A binder at this site has to cover small, nonpolar helical side chains while accommodating the charged and polar residues around them. The target is a bacterial protein annotated as a putative Se/S carrier protein-like domain-containing protein, and the binder is a nanobody. All structures here are modeled, and every effect on binding is an estimate that no experiment has tested.

Target sequence: MVKEGDLVAIFHSIHRVMQAEKLLKQQRAEILLIPVPRQLTSDCGLAIRFAESDRDTVEAILAAAGLQAVETWRREGKGYRLLEGGNPGV

Starting nanobody: EVQLVESGGGLVQPGRSLTLSCAASGFTVEGNIMGWYRQAPGKQRELVAAIWLESTYYADSVKGRFTISRDNAKNSIYLQMNSLRPEDTALYYCAAPLTIGGKLRIYWGQGTQVTVSS

Predicted structure:
Amino acid sequence: MVKEGDLVAIFHSIHRVMQAEKLLKQQRAEILLIPVPRQLTSDCGLAIRFAESDRDTVEAILAAAGLQAVETWRREGKGYRLLEGGNPGV
Amino acid sequence: EVQLVESGGGLVQPGRSLTLSCAASGFTVEGNIMGWYRQAPGKQRELVAAIWLESTYYADSVKGRFTISRDNAKNSIYLQMNSLRPEDTALYYCAAPLTIGGKLRIYWGQGTQVTVSS
């Protein structure tokens, strides 16, 4: 379950999401590997959830390792708002 | 105490270059993830470049024009910004995600303004 205001990062690759989760845990980031919410779409069925207050930290860690999320969504009401991504140019 | 102090911002014409510096204290830049972010008025803060060990990252909007580097002896990182464009106008921040006291946090400098205008 993704709580109001939490962020969900989509990777579309089981390999990449598992690498990202491992790296973030090694860096002691407070994240959780979750099933992709039904309202969202991913090629691999897994996503990473974290608090919005940790966004800059998580983004910096992943970017430095070449493991950037493809999309990042915020839980808002009954749905999700796209914050970053859906842009294949990254 | 962790501190990050940026410098090198200013007003420049399009096509010109600037070098930003970030002096760190309270930790060593060697071995730690370091980044440059920027925030234009009314926009969200965005990651521009990051460096970790031998790896670097650049946002697509700056790739090929900006270069991040590290000087371990001066405990500093730099952002060389070439071929500047008006859309590069922003407040630029140095940042480091650090685990101190068992808590991972991102630490920020005060920011240095870069304005690209004719």
């Amino acid at each position: 379950m993704v709580k109001e205001g939490d962020l969900v990062a989509i990777f579309h690759s089981i390999h990449r999401v598992m690498q990202a989760e491992k790296l973030l845990k090694q860096q002691r980031a407070e994240i959780l590997l979750i099933p992709v919410p039904r309202q969202l779409t991913s090629d691999c069925g897994l996503a990473i959830r974290f608090a919005e207050s940790d966004r800059d930290t998580v983004e910096a860690i992943l970017a430095a390792a070449g493991l950037q999320a493809v999309e990042t969504w915020r839980r808002e009401g009954k749905g999700y708002r796209l914050l970053e991504g859906g842009n294949p140019g990254v | 105490e962790v501190q990050l102090v940026e410098s090198g911002g200013g007003l420049v014409q399009p096509g010109r270059s600037l070098t930003l510096s970030c002096a760190a204290s309270g930790f060593t830049v060697e071995g730690n993830i370091m980044g440059w972010y920027r925030q234009a008025p009314g926009k969200q803060r965005e990651l521009v470049a990051a460096i970790w060990l031998e790896s670097t990252y650049y946002a697509d909007s700056v790739k090929g024009r900006f270069t991040i580097s590290r000087d371990n002896a001066k405990n500093s990182i730099y952002l060389q910004m070439n071929s500047l464009r008006p859309e590069d106008t922003a407040l630029y921040y140095c940042a480091a995600p650090l685990t101190i006291g068992g808590k991972l946090r991102i630490y920020w400098g005060q920011g240095t303004q870069v304005t690209v205008s004719s």

Numbering runs sequentially along each chain, not by an antibody scheme. Each trial makes substitutions in the current lead, the best nanobody so far.

Trial 1 changes Trp52 to Leu and Ile106 to Pro, and predicted binding drops sharply. In the lead, Trp52 of CDR2 rests on target Leu23 and Ala65, and Ile106 of CDR3 on target Asp56 and Thr57. The variant cannot be placed reliably. Proline may distort CDR3, but the two effects are not separated.

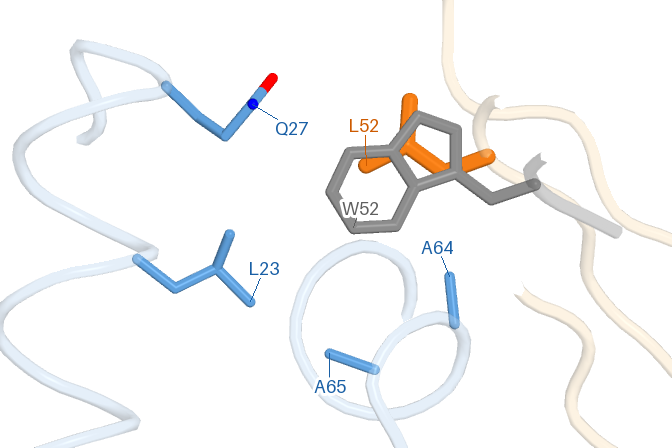
Trp52 to Leu near target Leu23, Ala64 and Ala65, with the old side chain gray, the new one orange and target residues blue. Dashes in these pictures mark polar contacts in a single prediction; the text goes by what most predictions agree on, which may be fewer bonds.

In trial 2, Ile33 to Val weakens predicted binding. Ile33 of CDR1 lies against target Ile61 and Ala64. Valine is one carbon shorter and may fill this space less well in the present background, though the model is too uncertain to show it.

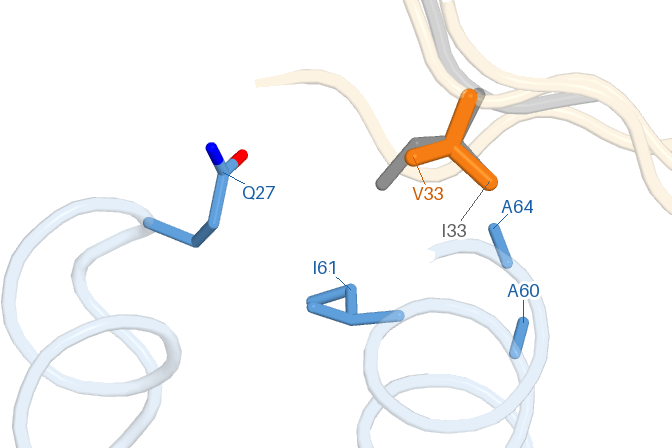
Ile33 to Val beside target Ala60, Ile61 and Ala64.

The trial 3 variant, Ala50 to Gln with Tyr57 to Phe, is expected to bind far worse. In the lead's CDR2, Ala50 meets target Ala64, and Tyr57 meets target Ala63 and Gln68. No dependable complex emerges, and either crowding by glutamine or the missing hydroxyl could be responsible.

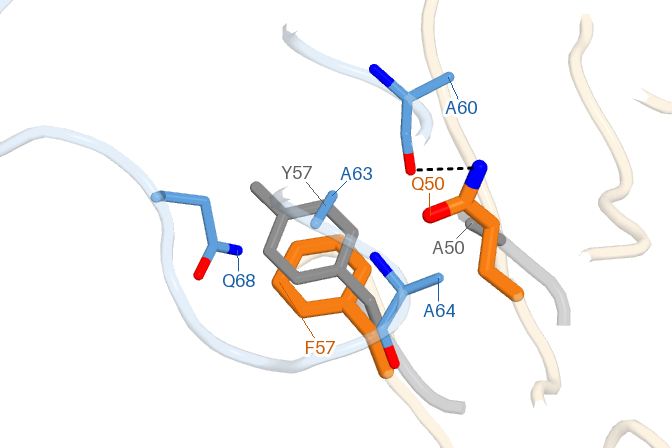
Ala50 to Gln and Tyr57 to Phe near target Ala63, Ala64 and Gln68.

After Leu104 to Gln in trial 4, computed binding is far worse than that of the current lead. This CDR3 leucine nestles among target Arg28, Ala29 and Thr57. The variant's placement is unresolved, but a polar amide plausibly replaces that hydrocarbon packing poorly.

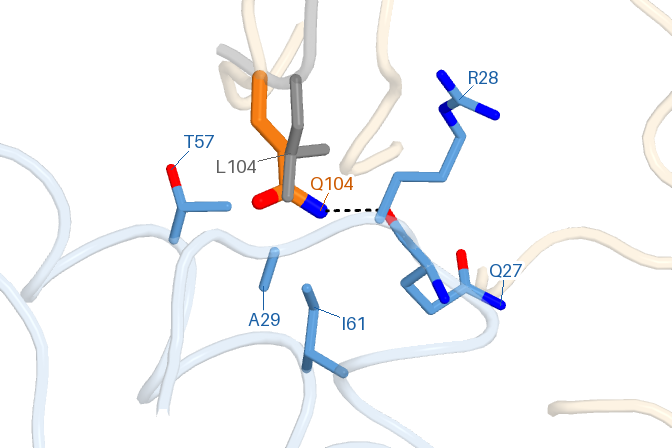
Leu104 to Gln among target Arg28, Ala29 and Thr57.

With Lys103 to Ile in trial 5, predicted affinity is higher than the current lead's. CDR3 gives up a salt bridge to target Glu30, and isoleucine finds no lasting partner. Elsewhere, binder Gln44 gains a hydrogen bond to target Arg55, while binder Trp52 leaves target Leu23. The salt bridge seems dispensable, although the local contacts do not explain the gain. Ile103 is carried forward.

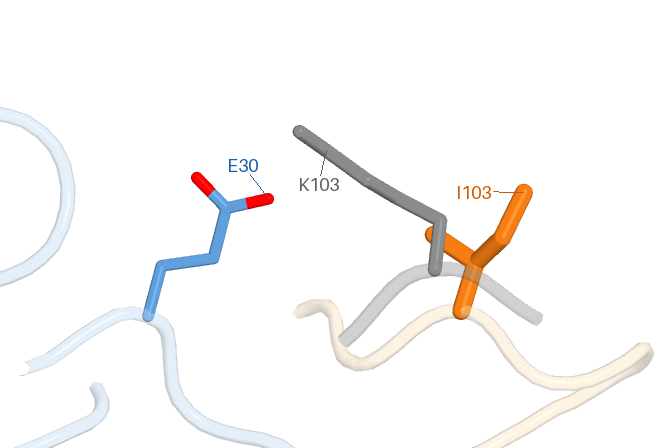
Lys103 to Ile near target Glu30.

Trial 6 repeats Ile33 to Val on the new lead, and modeled binding falls steeply. Isoleucine's packing against target Ile61 and Ala64 gives way to an uncertain arrangement, so Ile103 apparently does not compensate for the shorter side chain.

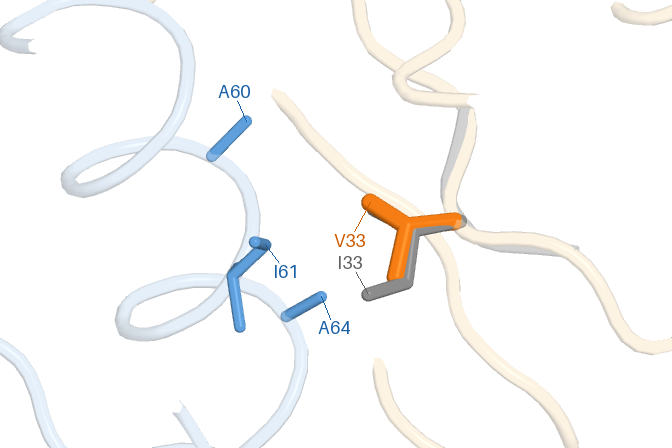
Ile33 to Val, overlaid on the lead's pose, near target Ile61 and Ala64.

In trial 7, pairing Ile33 to Val with Ile106 to Met improves predicted binding. Val33 still meets target Ile61 and Ala64, and Met106 still meets target Asp56 and Thr57. Binder Pro97, Thr99 and Leu104 gain packing against target Thr57, Arg28 and Ile61, respectively, while binder Tyr37 and Gln44 lose their hold on target Asp56 and Arg55. Only Met106 distinguishes this variant from trial 6, so it accounts for the recovery, perhaps because its flexible, unbranched chain lets CDR3 settle closer. Both substitutions are kept.

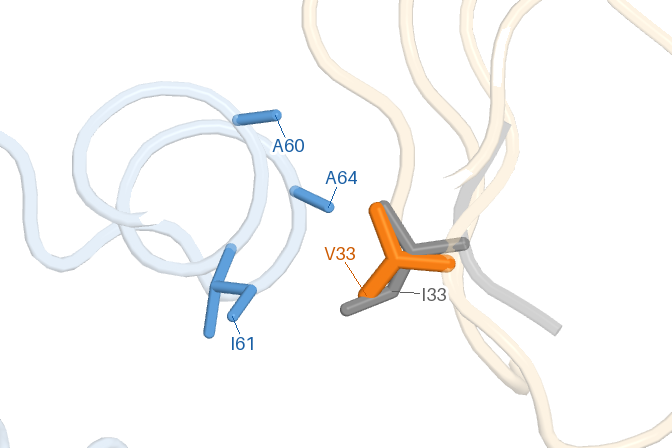
Ile33 to Val facing target Ala60, Ile61 and Ala64.

The trial 8 variant, Thr99 to Tyr with Met106 to Tyr, is predicted to bind much worse. In the lead's CDR3, Thr99 hydrogen-bonds to the backbone of target Gln27 and leans on target Arg28, while Met106 covers target Asp56 and Thr57. The rings may be too bulky, but there is no trustworthy complex to inspect.

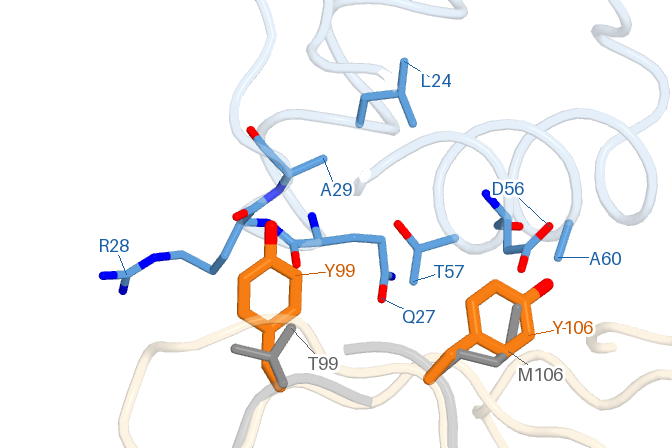
Thr99 to Tyr and Met106 to Tyr, overlaid on the lead's pose, near target Gln27, Arg28, Asp56 and Thr57.

After Arg105 to Ser in trial 9, modeled binding is far below the current lead's. This CDR3 arginine only grazes target Thr57, and the variant has no well-defined placement. So slight a contact does not explain the loss.

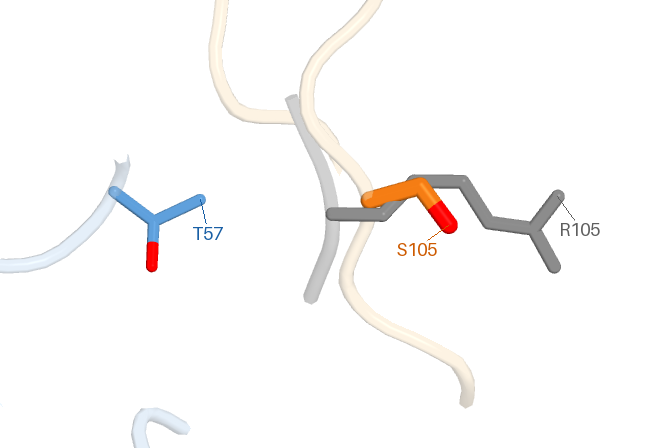
Arg105 to Ser, overlaid on the lead's pose, near target Thr57.

With Ser55 to Phe and Pro97 to His in trial 10, computed affinity is much lower. Ser55 of CDR2 merely brushes target Ala64, whereas Pro97 of CDR3 sits against target Thr57 and Ile61. Either larger residue might disturb the fit, and the new contacts remain uncertain.

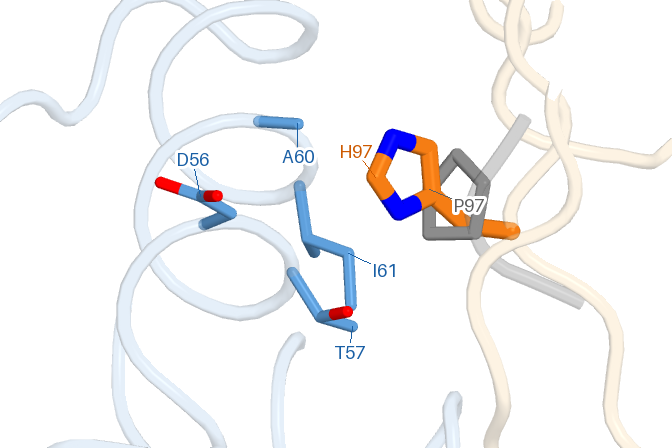
Pro97 to His near target Thr57, Ala60 and Ile61.

Trial 11 changes Ser55 to Lys and Met106 to Ile, and predicted binding drops heavily. A charge arrives near target Ala64, and a branched chain returns beside target Asp56 and Thr57. This restores the Val33 and Ile106 pairing of trial 6, again without a reliable complex.

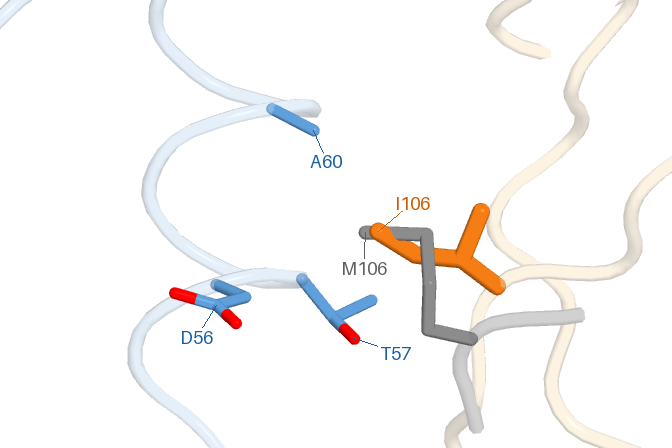
Met106 to Ile beside target Asp56 and Thr57.

In trial 12, Ser55 to Lys alone greatly weakens predicted binding. Where serine skims target Ala64, lysine lies against target Ala65 and hydrogen-bonds to its backbone. Binder Val33 also reaches target Ala60, and binder Tyr37 bonds to the backbone of target Asp56. These added contacts leave the loss unexplained.

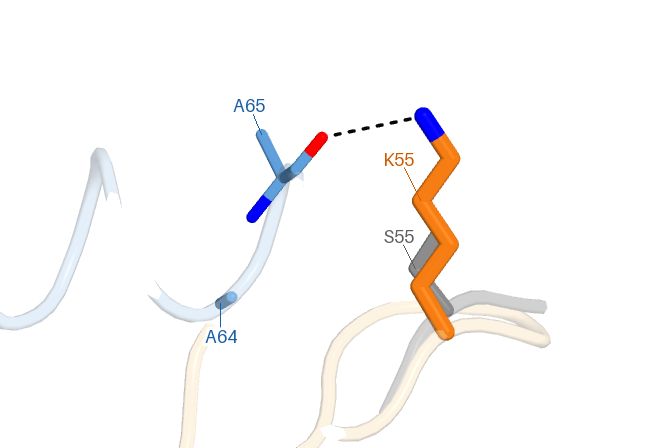
Ser55 to Lys beside target Ala64 and Ala65.

The trial 13 variant, Gly102 to Trp with Leu104 to Met, is expected to bind worse. Gly102 of CDR3 lightly touches target Arg28, and tryptophan makes no consistent contact. Met104 keeps target Ala29, Thr57 and Ile61 but trades Arg28 for Gln27, and binder Trp52 leaves target Ala64. Neither substitution can be blamed alone.

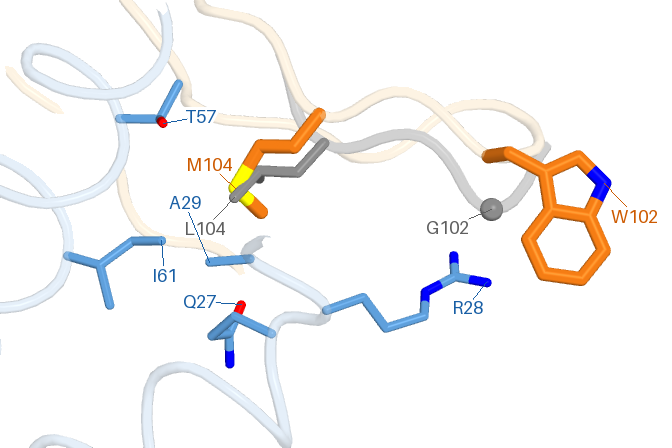
Gly102 to Trp and Leu104 to Met near target Gln27, Arg28 and Ala29.

After Pro97 to Met in trial 14, computed binding is far worse than the current lead's. Methionine retains target Thr57 and Ile61, but binder Thr99 loses target Gln27 and Arg28. Binder Val33 shifts from target Ile61 to Ala60, and binder Trp52 picks up target Gln27. Proline's rigid ring may hold the loop so that Thr99 can engage.

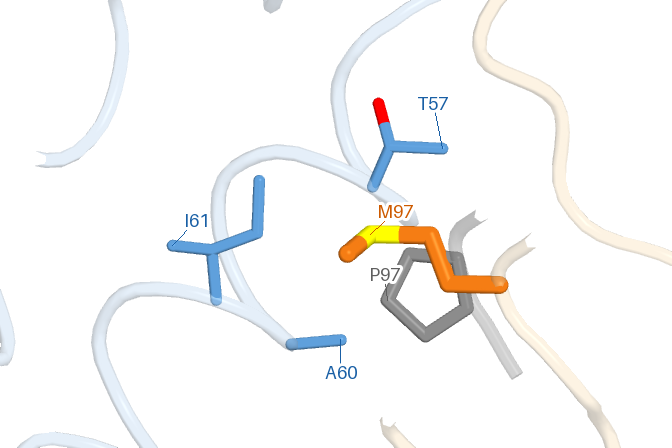
Pro97 to Met near target Thr57, Ala60 and Ile61.

With Arg105 to Ile in trial 15, predicted affinity seems about the same. Both residues just skim target Thr57, and binder Val33 adds target Ala60. Set against serine's result, this suggests that bulk matters more here than charge. The lead keeps Arg105.

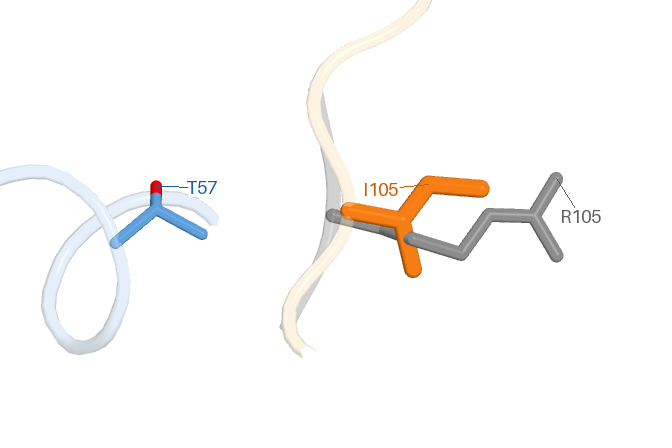
Arg105 to Ile near target Thr57.

Trial 16 changes Ile51 to Leu and Leu104 to Asp, and modeled binding falls sharply. Ile51 of CDR2 hardly reaches target Ala64, while Leu104 fits among target Arg28, Ala29, Thr57 and Ile61. Burying a carboxylate there could be costly, in keeping with trial 4, but the placement is uncertain and Leu51 may contribute.

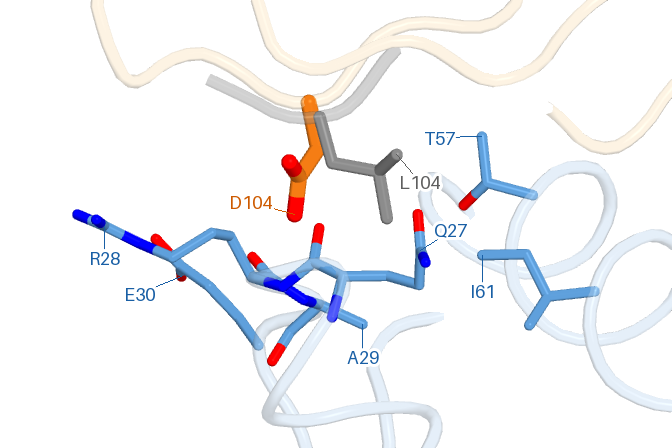
Leu104 to Asp, overlaid on the lead's pose, among target Arg28, Ala29, Thr57 and Ile61.

In trial 17, Leu104 to Trp strongly weakens predicted binding. Tryptophan keeps leucine's partners, adds target Asp54 and hydrogen-bonds to the backbone of target Gln27, which binder Thr99 releases. Binder Val33 and Tyr37 also gain target Ala60 and Asp56, respectively. The large ring may unsettle the loop despite the wider contact.

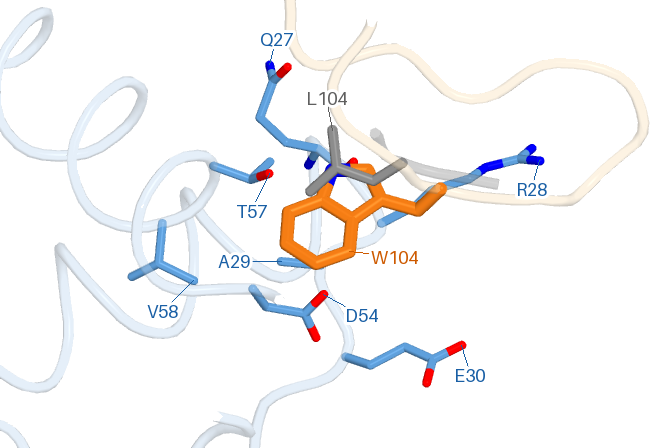
Leu104 to Trp among target Gln27, Arg28, Ala29, Asp54 and Thr57.

The trial 18 variant, Trp52 to Arg, is predicted to bind better. Tryptophan covers target Leu23, Ala64 and Ala65, whereas arginine only grazes Ala64. Binder Tyr37 regains its packing and backbone hydrogen bond at target Asp56, binder Val33 adds target Ala60, and binder Pro97 leaves target Thr57. Removing the ring may let the nanobody seat better as a whole. Arg52 is carried forward.

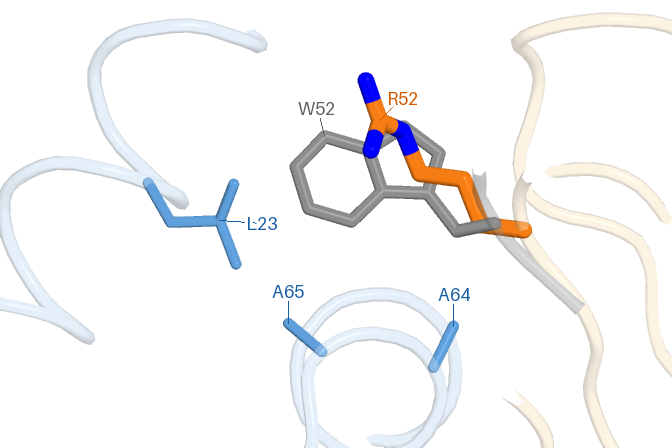
Trp52 to Arg near target Leu23, Ala64 and Ala65.

After Pro97 to Met is repeated in trial 19, computed binding is far worse than the new lead's. Proline here rests on target Ile61 and hydrogen-bonds through its backbone to target Gln27. Methionine yields no dependable complex, again suggesting a role for loop shape.

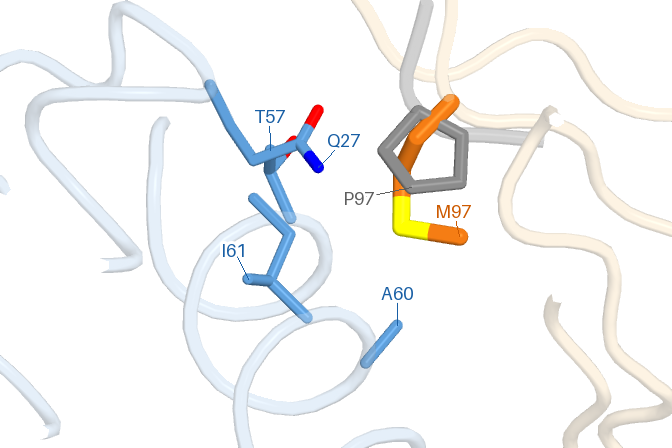
Pro97 to Met near target Gln27, Thr57 and Ile61.

The best design overall is the trial 18 variant, carrying Val33, Arg52, Ile103 and Met106. Its interface is confidently modeled, and its predicted binding is far better than the starting nanobody's.

Final nanobody: EVQLVESGGGLVQPGRSLTLSCAASGFTVEGNVMGWYRQAPGKQRELVAAIRLESTYYADSVKGRFTISRDNAKNSIYLQMNSLRPEDTALYYCAAPLTIGGILRMYWGQGTQVTVSS

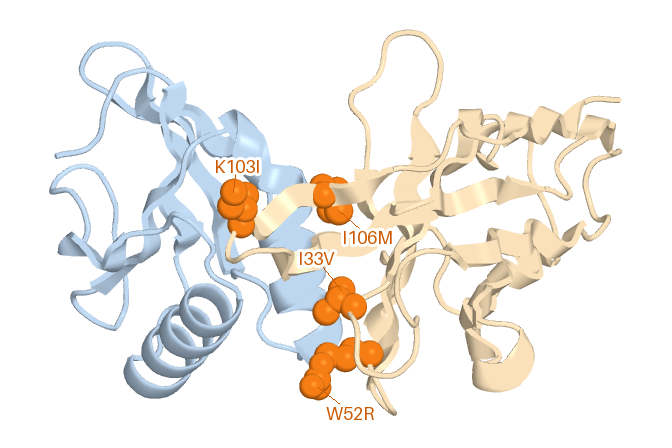
The final complex, with the target pale blue, the binder pale orange and side chains that differ from the start as orange spheres.

The predictions favor compact, nonpolar binder residues against the target helix bearing Ala60, Ile61 and Ala64: Val33, Ala50 and a rigid Pro97. Val33 is favored only alongside flexible Met106, which covers target Asp56 and Thr57. Binder position 104 does best with leucine, a medium-sized hydrocarbon between target Arg28, Ala29, Thr57 and Ile61. Around this core, binder Thr99 and Ser55 offer small hydroxyl side chains to the backbones of target Gln27 and Ala64, and binder Tyr57 covers target Ala63 and Gln68. The nanobody's framework residues Tyr37, Arg45 and Trp108, never varied here, surround target Asp56, with Arg45 forming a salt bridge.

In the binder, the predictions disfavor polar or oversized residues at 104, replacing Pro97, lysine at 55 and serine at 105. They require neither a salt bridge from 103 nor an aromatic ring at 52, and they suggest that the fit of the whole interface matters more than extra contacts from any one side chain.